Designing a minibinder against the ADP-ribose pyrophosphatase YjhB

Target, the NUDIX-family enzyme YjhB from Actinomycetes: MPKELLPPEQFYASLATNYTSGLGFITNPTGDILLVKPNYRDGWDIPGGLLDDGESPHEACSREISEELGLNLAVGDLLVVDWAMPEGDRPRPVACYLFDCGTVPADVEIRLQAEELDDYRFCSPDSAIDLVPPMTADRLSAAVTARAQRRTVYLPTA

Starting binder, 65 residues: SAEILEELINALFSVFYKGNRKNRQILRKMKRKLRKGESLTEDELDELFGMMEIYAPEAFAEIMS

A model of the two together, with the target as the first chain:
Amino acid sequence: MPKELLPPEQFYASLATNYTSGLGFITNPTGDILLVKPNYRDGWDIPGGLLDDGESPHEACSREISEELGLNLAVGDLLVVDWAMPEGDRPRPVACYLFDCGTVPADVEIRLQAEELDDYRFCSPDSAIDLVPPMTADRLSAAVTARAQRRTVYLPTA
Amino acid sequence: SAEILEELINALFSVFYKGNRKNRQILRKMKRKLRKGESLTEDELDELFGMMEIYAPEAFAEIMS
């Protein structure tokens, strides 16, 4: 008996998938990294979030920066891709895309999304690593290297 | 109370972490009202409690205890 083929809908539903995020690496002229503080959980975060349906990672990055910070930044080179395996209640991997969103003026006006965020801070790379979870610290360290070397970093490393 | 309702909203923000933009926009509006000292309407309360039942039933029970 020949093997039955899946209908197109069943075939595509059977394929592996992942969640995707678009994050922004934003610095000031002295190289300090912009972080945000959510008011509903501990720890500091990189600006950004998961895609909406129909968005590219660039579009999600741009949208989240506008919503969280009131900034309209050019989304530039991809600095880091981090493939985060399932953890806790999250059933699928996340492909985290961290983009170079450039350097903002020292006197940049930030309009914080106060419903979800308590604060923002420009942190030296060393300070930033201490404020964020270990996985986020790895992303930030990789982003510094990636921008300096003009070369995208894939995480985790082999 | 406004404090309890904001606690429910924050639990949902944690569950929706950076996703579910439509529901997060609804929750932001509710949080703005509460912070202005306004009450949620009966429809808004039904919506909030419905989200809690679906997405954070254990936190719902604990916060309301």

The target site is largely acidic and built mostly from loops. It includes Asn39, Tyr40, Arg41 and Asp45, a strand running from Gly48 to Leu50, Asp52, a helix bearing Glu64, Glu67 and Glu68, and a loop from Gln113 to Glu116. The binder meets it with its first two helices and their connecting loop. All structures and outcomes here come from computational modelling of the interface, not from measurement.

Round 1. Changing binder lysine 18 to asparagine sharply decreases predicted affinity. Lys18 lies against target Gly48 and Gly49, hydrogen-bonds to the backbone of Gly48 and Leu50, and forms a salt bridge with Glu68. The variant cannot be placed reliably, probably because short, neutral asparagine lacks the reach and charge. The starting design remains the current lead.

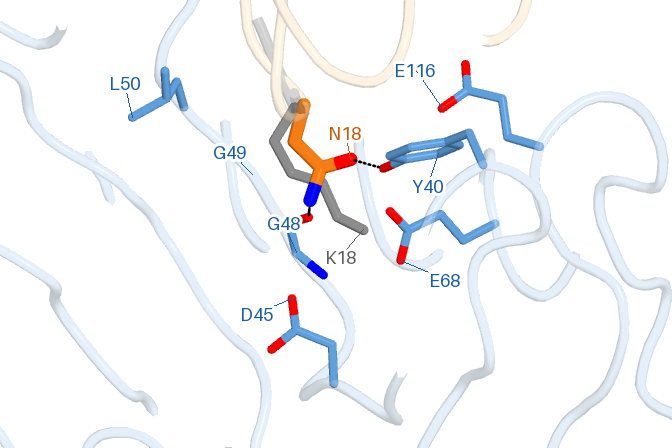
Lysine 18 to asparagine near target Gly48, Leu50 and Glu68, with the old side chain gray, the new one orange and target residues blue. Each close-up shows one of several predicted models, with close polar atoms joined by dashes; the text counts only contacts that most of the models share.

Round 2. Binder lysine 18 goes to arginine and methionine 30 to glutamine, and predicted affinity increases. Arg18 gives up the bridge to target Glu68 in this model, but adds contact with Asp45 and a hydrogen bond to the Ile46 backbone. Binder Tyr17 also settles against Asp45. Position 30, in the second helix, makes no lasting contact, so arginine's broad, hydrogen-bonding tip is the likelier cause. Both changes enter the current lead.

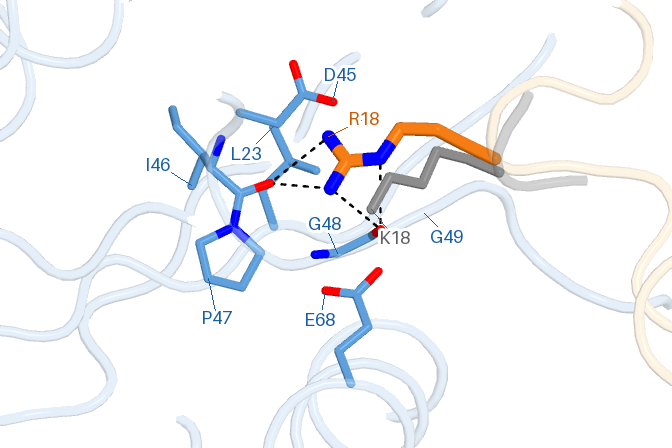
Lysine 18 to arginine, with target Asp45, Ile46, Gly48 and Glu68.

Round 3. With binder glutamine 25 changed to arginine, predicted affinity decreases. Gln25, in the second helix, only grazes target Glu67, and arginine forms no stable contact despite the nearby negative charge. Binder Arg18 also loses its packing against target Asp45, suggesting an indirect cost. Gln25 stays.

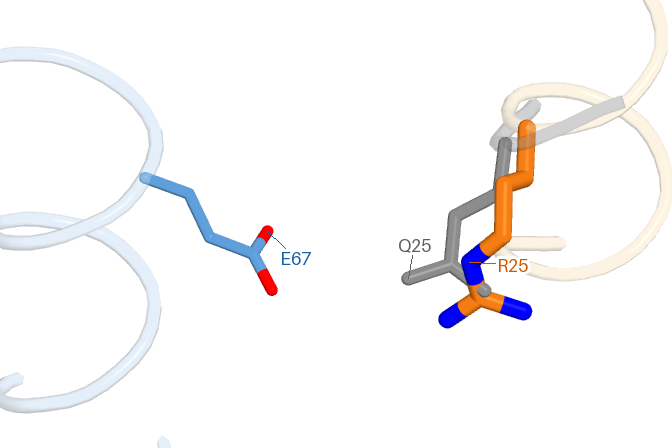
Glutamine 25 to arginine, with target Glu67.

Round 4. Changing binder glycine 50 to serine leaves predicted affinity essentially unchanged. Neither residue engages the target from this position in the third helix, and the current lead keeps glycine.

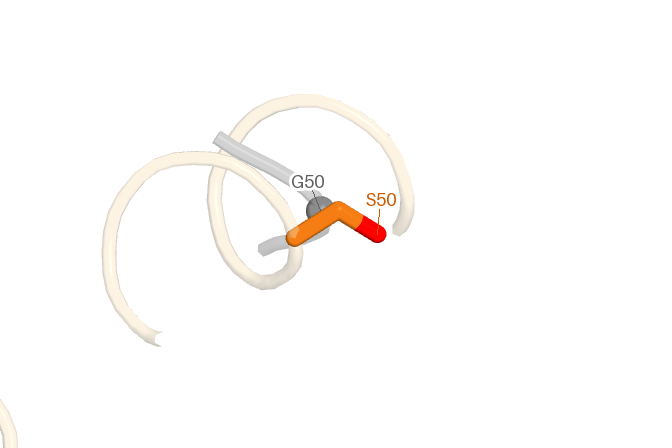
Glycine 50 to serine, with no target residue close enough to draw.

Round 5. Binder serine 14 becomes alanine and arginine 18 returns to lysine. Predicted affinity decreases. Ala14, in the first helix, rests on target Tyr40, which serine only brushed. Lys18 keeps the backbone hydrogen bonds and pairs with target Asp45, but neither it nor binder Tyr17 now packs against that residue. This fits a preference for arginine, although alanine may share the cost. Neither change is kept.

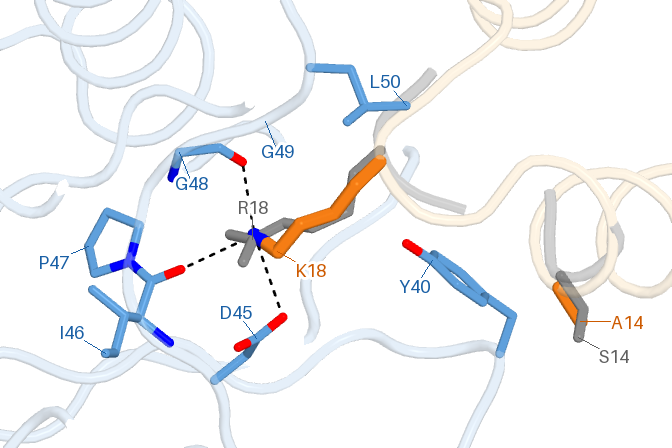
Arginine 18 to lysine and serine 14 to alanine, with target Tyr40, Asp45 and Gly48.

Round 6. Changing binder serine 14 to aspartate increases predicted affinity. Asp14 packs against target Tyr40 and Arg41, gaining both a salt bridge and a backbone hydrogen bond with Arg41. Binder Arg18 also forms a bridge to target Asp45. The carboxylate apparently exploits a positive spot on an otherwise acidic surface, and it joins the current lead.

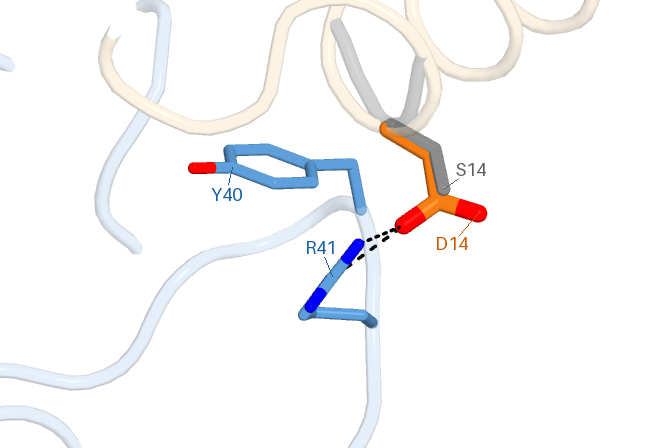
Serine 14 to aspartate, with target Tyr40 and Arg41.

Round 7. When binder arginine 18 and arginine 21 both change to tyrosine, predicted affinity decreases steeply. In the current lead, Arg18 bridges to target Asp45 and Glu68, while Arg21, in the second helix, bridges to Asp52 and Glu67 despite lying near the positive Arg63. Neutral rings cannot replace these ion pairs, which may explain why no dependable binding arrangement emerges. Both arginines stay.

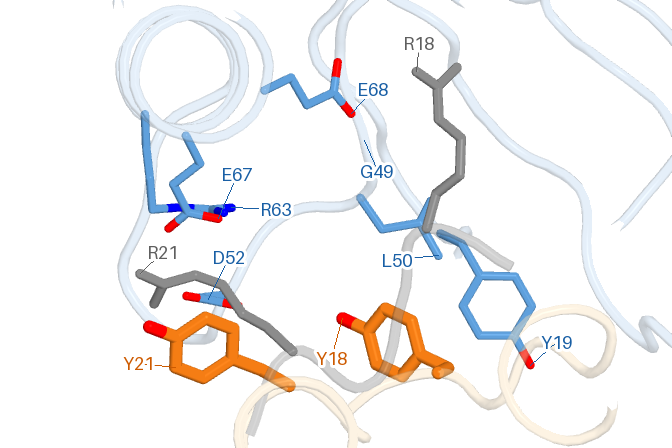
Arginine 18 and arginine 21 to tyrosine, overlaid on the earlier design's pose, with target Asp52, Arg63, Glu67 and Glu68.

Round 8. Binder tyrosine 17 changes to arginine and glutamine 25 to lysine, giving a large decrease in predicted affinity. Tyr17 lies against target Tyr40, Arg41 and Asp45 and hydrogen-bonds to Asp45. Arginine forfeits these contacts and puts a like charge beside target Arg41, while Lys25 finds no steady partner. Repulsion and lost packing are plausible causes, though lysine may contribute. Both changes are discarded.

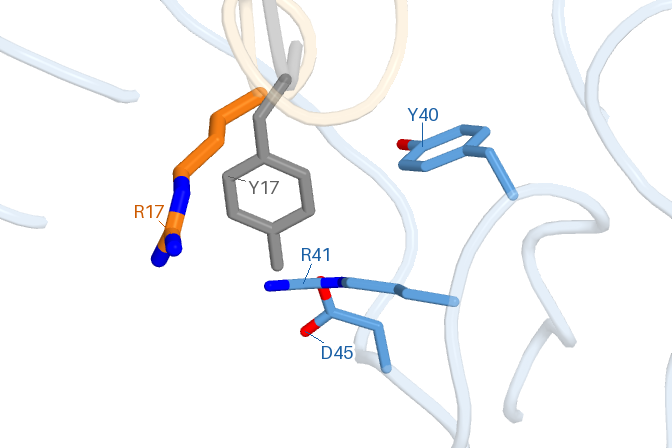
Tyrosine 17 to arginine, with target Tyr40, Arg41 and Asp45.

Round 9. Binder glutamine 25 becomes leucine and glycine 50 becomes serine, and predicted affinity increases. Neither new residue holds a contact with the target, so the contacts do not explain the gain. Ser50 alone made no difference in round 4, which points tentatively to Leu25. The current lead takes both.

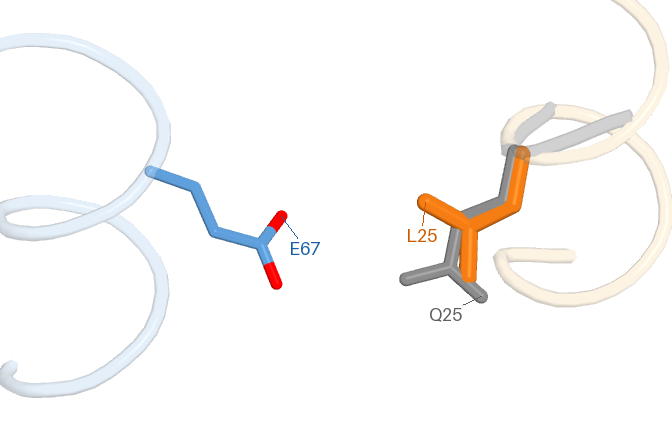
Glutamine 25 to leucine, with target Glu67.

Round 10. Changing binder glycine 19 to asparagine and arginine 32 to glycine greatly decreases predicted affinity. Asn19, in the loop, gains packing on target Leu50, but Gly32 loses the salt bridge to Glu115 and may loosen the second helix. Binder Asp14 also loses its packing on target Tyr40 and its backbone hydrogen bond to Arg41. Either change could contribute, and neither is retained.

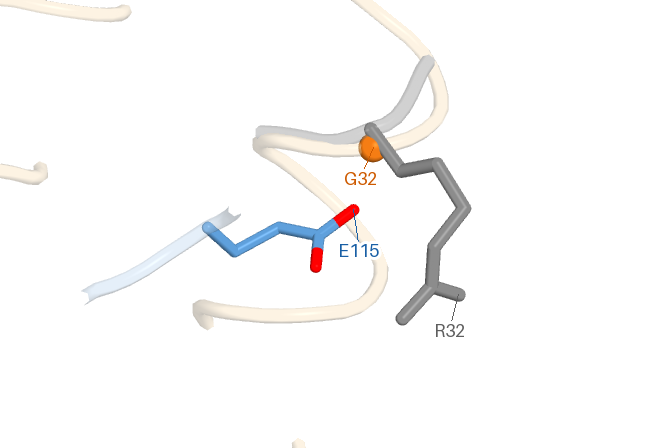
Arginine 32 to glycine, with target Glu115.

Round 11. Binder arginine 32 changes to glutamate, and the decrease in predicted affinity is large. Arg32 packs and pairs with target Glu115, whereas glutamate would set two negative charges side by side. The variant has no trustworthy placement. Together with round 10, this suggests that the position needs its positive charge, so Arg32 stays.

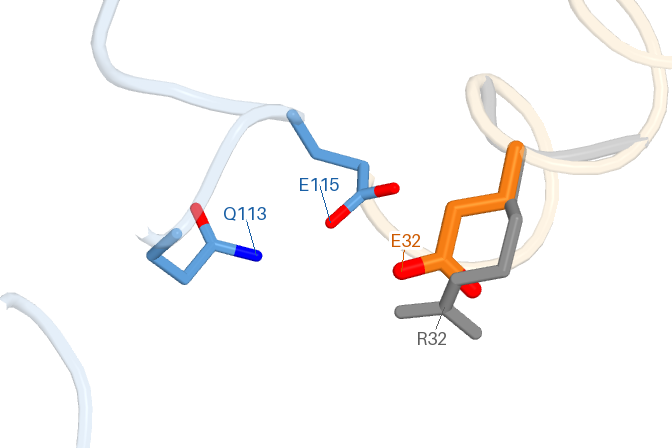
Arginine 32 to glutamate, overlaid on the earlier design's pose, with target Gln113 and Glu115.

Round 12. With binder tyrosine 17 changed to isoleucine and arginine 24 to lysine, predicted affinity decreases severely. Isoleucine lacks the ring that lies on target Tyr40 and Arg41 and the hydroxyl suited to Asp45. Lysine keeps the charge but may not span target Glu64 and Glu116 as Arg24 does from the second helix. The modelled complex is too uncertain to separate these effects, and the current lead stands.

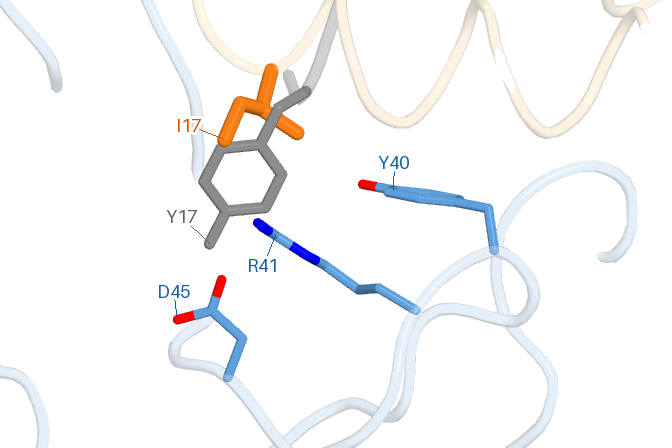
Tyrosine 17 to isoleucine, with target Tyr40, Arg41 and Asp45.

Round 13. Binder phenylalanine 13 goes to tyrosine and tyrosine 17 to glycine. Predicted affinity decreases sharply, and the binder's position becomes uncertain. Phe13, in the first helix, packs against target Tyr40 and Glu116, where an added hydroxyl might not fit. Glycine removes the Tyr17 side chain altogether, the likelier cause given rounds 8 and 12. Both changes are dropped.

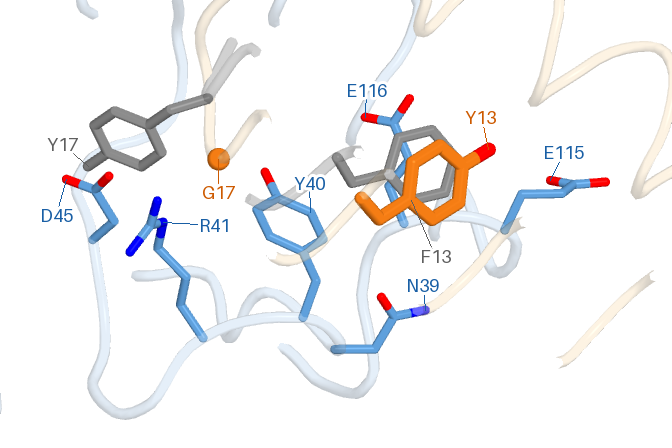
Phenylalanine 13 to tyrosine and tyrosine 17 to glycine, with target Tyr40, Arg41, Asp45 and Glu116.

Round 14. Changing binder phenylalanine 13 and arginine 35 to leucine brings a large decrease in predicted affinity. Leu13 still reaches target Tyr40 and Glu116, though with a smaller, nonaromatic surface. Leu35 cannot make the hydrogen bond from the second helix to the target Ala114 backbone, and binder Asp14 loses its backbone hydrogen bond to target Arg41. The cost cannot be assigned to one change, and neither is adopted.

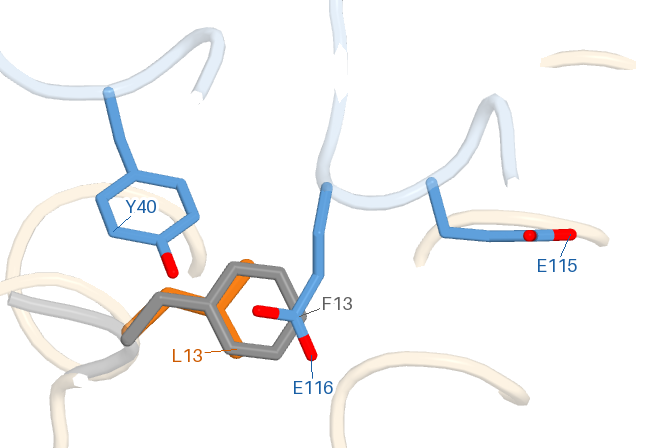
Phenylalanine 13 to leucine, with target Tyr40, Glu115 and Glu116.

Round 15. Binder aspartate 14 becomes tryptophan and arginine 28 becomes serine, and predicted affinity decreases heavily. Tryptophan cannot pair with target Arg41. Serine is too short to copy Arg28, which reaches from the second helix to bridge target Glu67 and Glu116 and lie along Gln113 and Glu115. Losing ion pairs on both helices probably explains why no reliable complex is found. The current lead is unchanged.

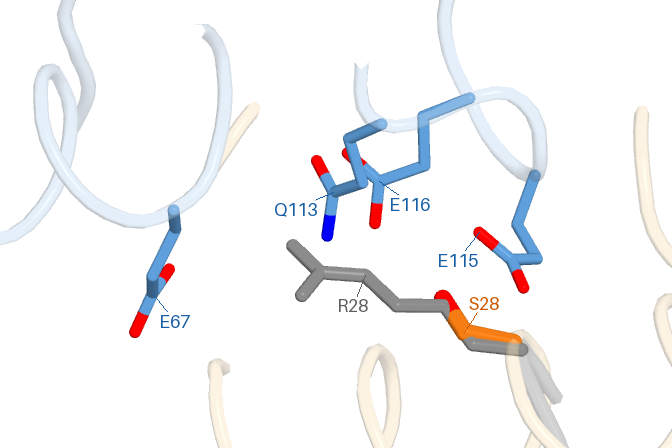
Arginine 28 to serine, with target Glu67, Gln113, Glu115 and Glu116.

Round 16. When binder aspartate 14 returns to serine and methionine 52 changes to alanine, predicted affinity decreases. Ser14 touches target Tyr40 but loses every contact with Arg41, while position 52, in the third helix, has no regular target partner. This mirrors round 6 and supports the value of aspartate, although Ala52 is not tested alone. Neither change is kept.

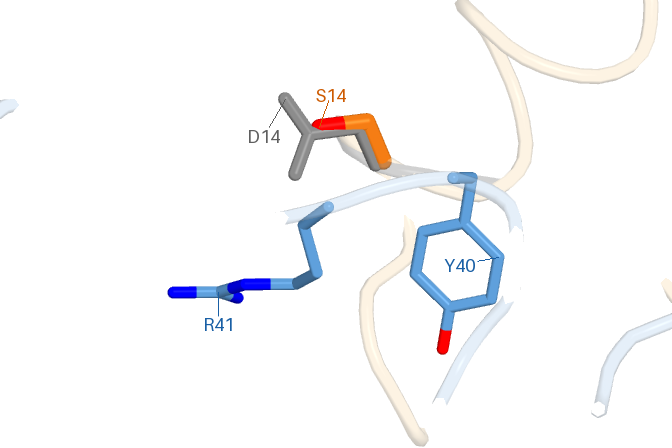
Aspartate 14 to serine, with target Tyr40 and Arg41.

The best design is the one from round 9, carrying Asp14, Arg18, Leu25, Gln30 and Ser50. Its interface is modelled with confidence, and its predicted affinity is far above that of the starting design.

Final binder: SAEILEELINALFDVFYRGNRKNRLILRKQKRKLRKGESLTEDELDELFSMMEIYAPEAFAEIMS

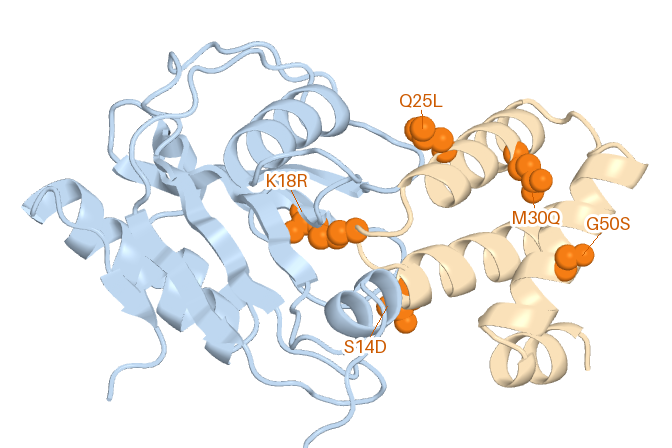
The whole final complex, with the target pale blue, the binder pale orange and side chains that differ from the start as orange spheres.

Against this target, the predictions favor long, positive side chains facing the acidic residues. Binder position 18 does best with arginine, which reaches target Asp45, Glu68 and the backbone at Ile46 and Gly48. Along the binder's second helix, Arg21, Arg24, Arg28 and Arg32 pair with target carboxylates, while Lys31 and Arg35 hydrogen-bond to the backbone of target Glu115 and Ala114. Of these six, only Arg32 is tested alone.

Around target Tyr40 and Arg41, the predictions favor aspartate at binder position 14 and, on evidence from paired changes, phenylalanine at 13 and tyrosine at 17. They argue against a positive charge beside target Arg41, a negative charge facing target Glu115, short or neutral replacements for the interface arginines, and added positive charge at binder position 25, where it finds no partner.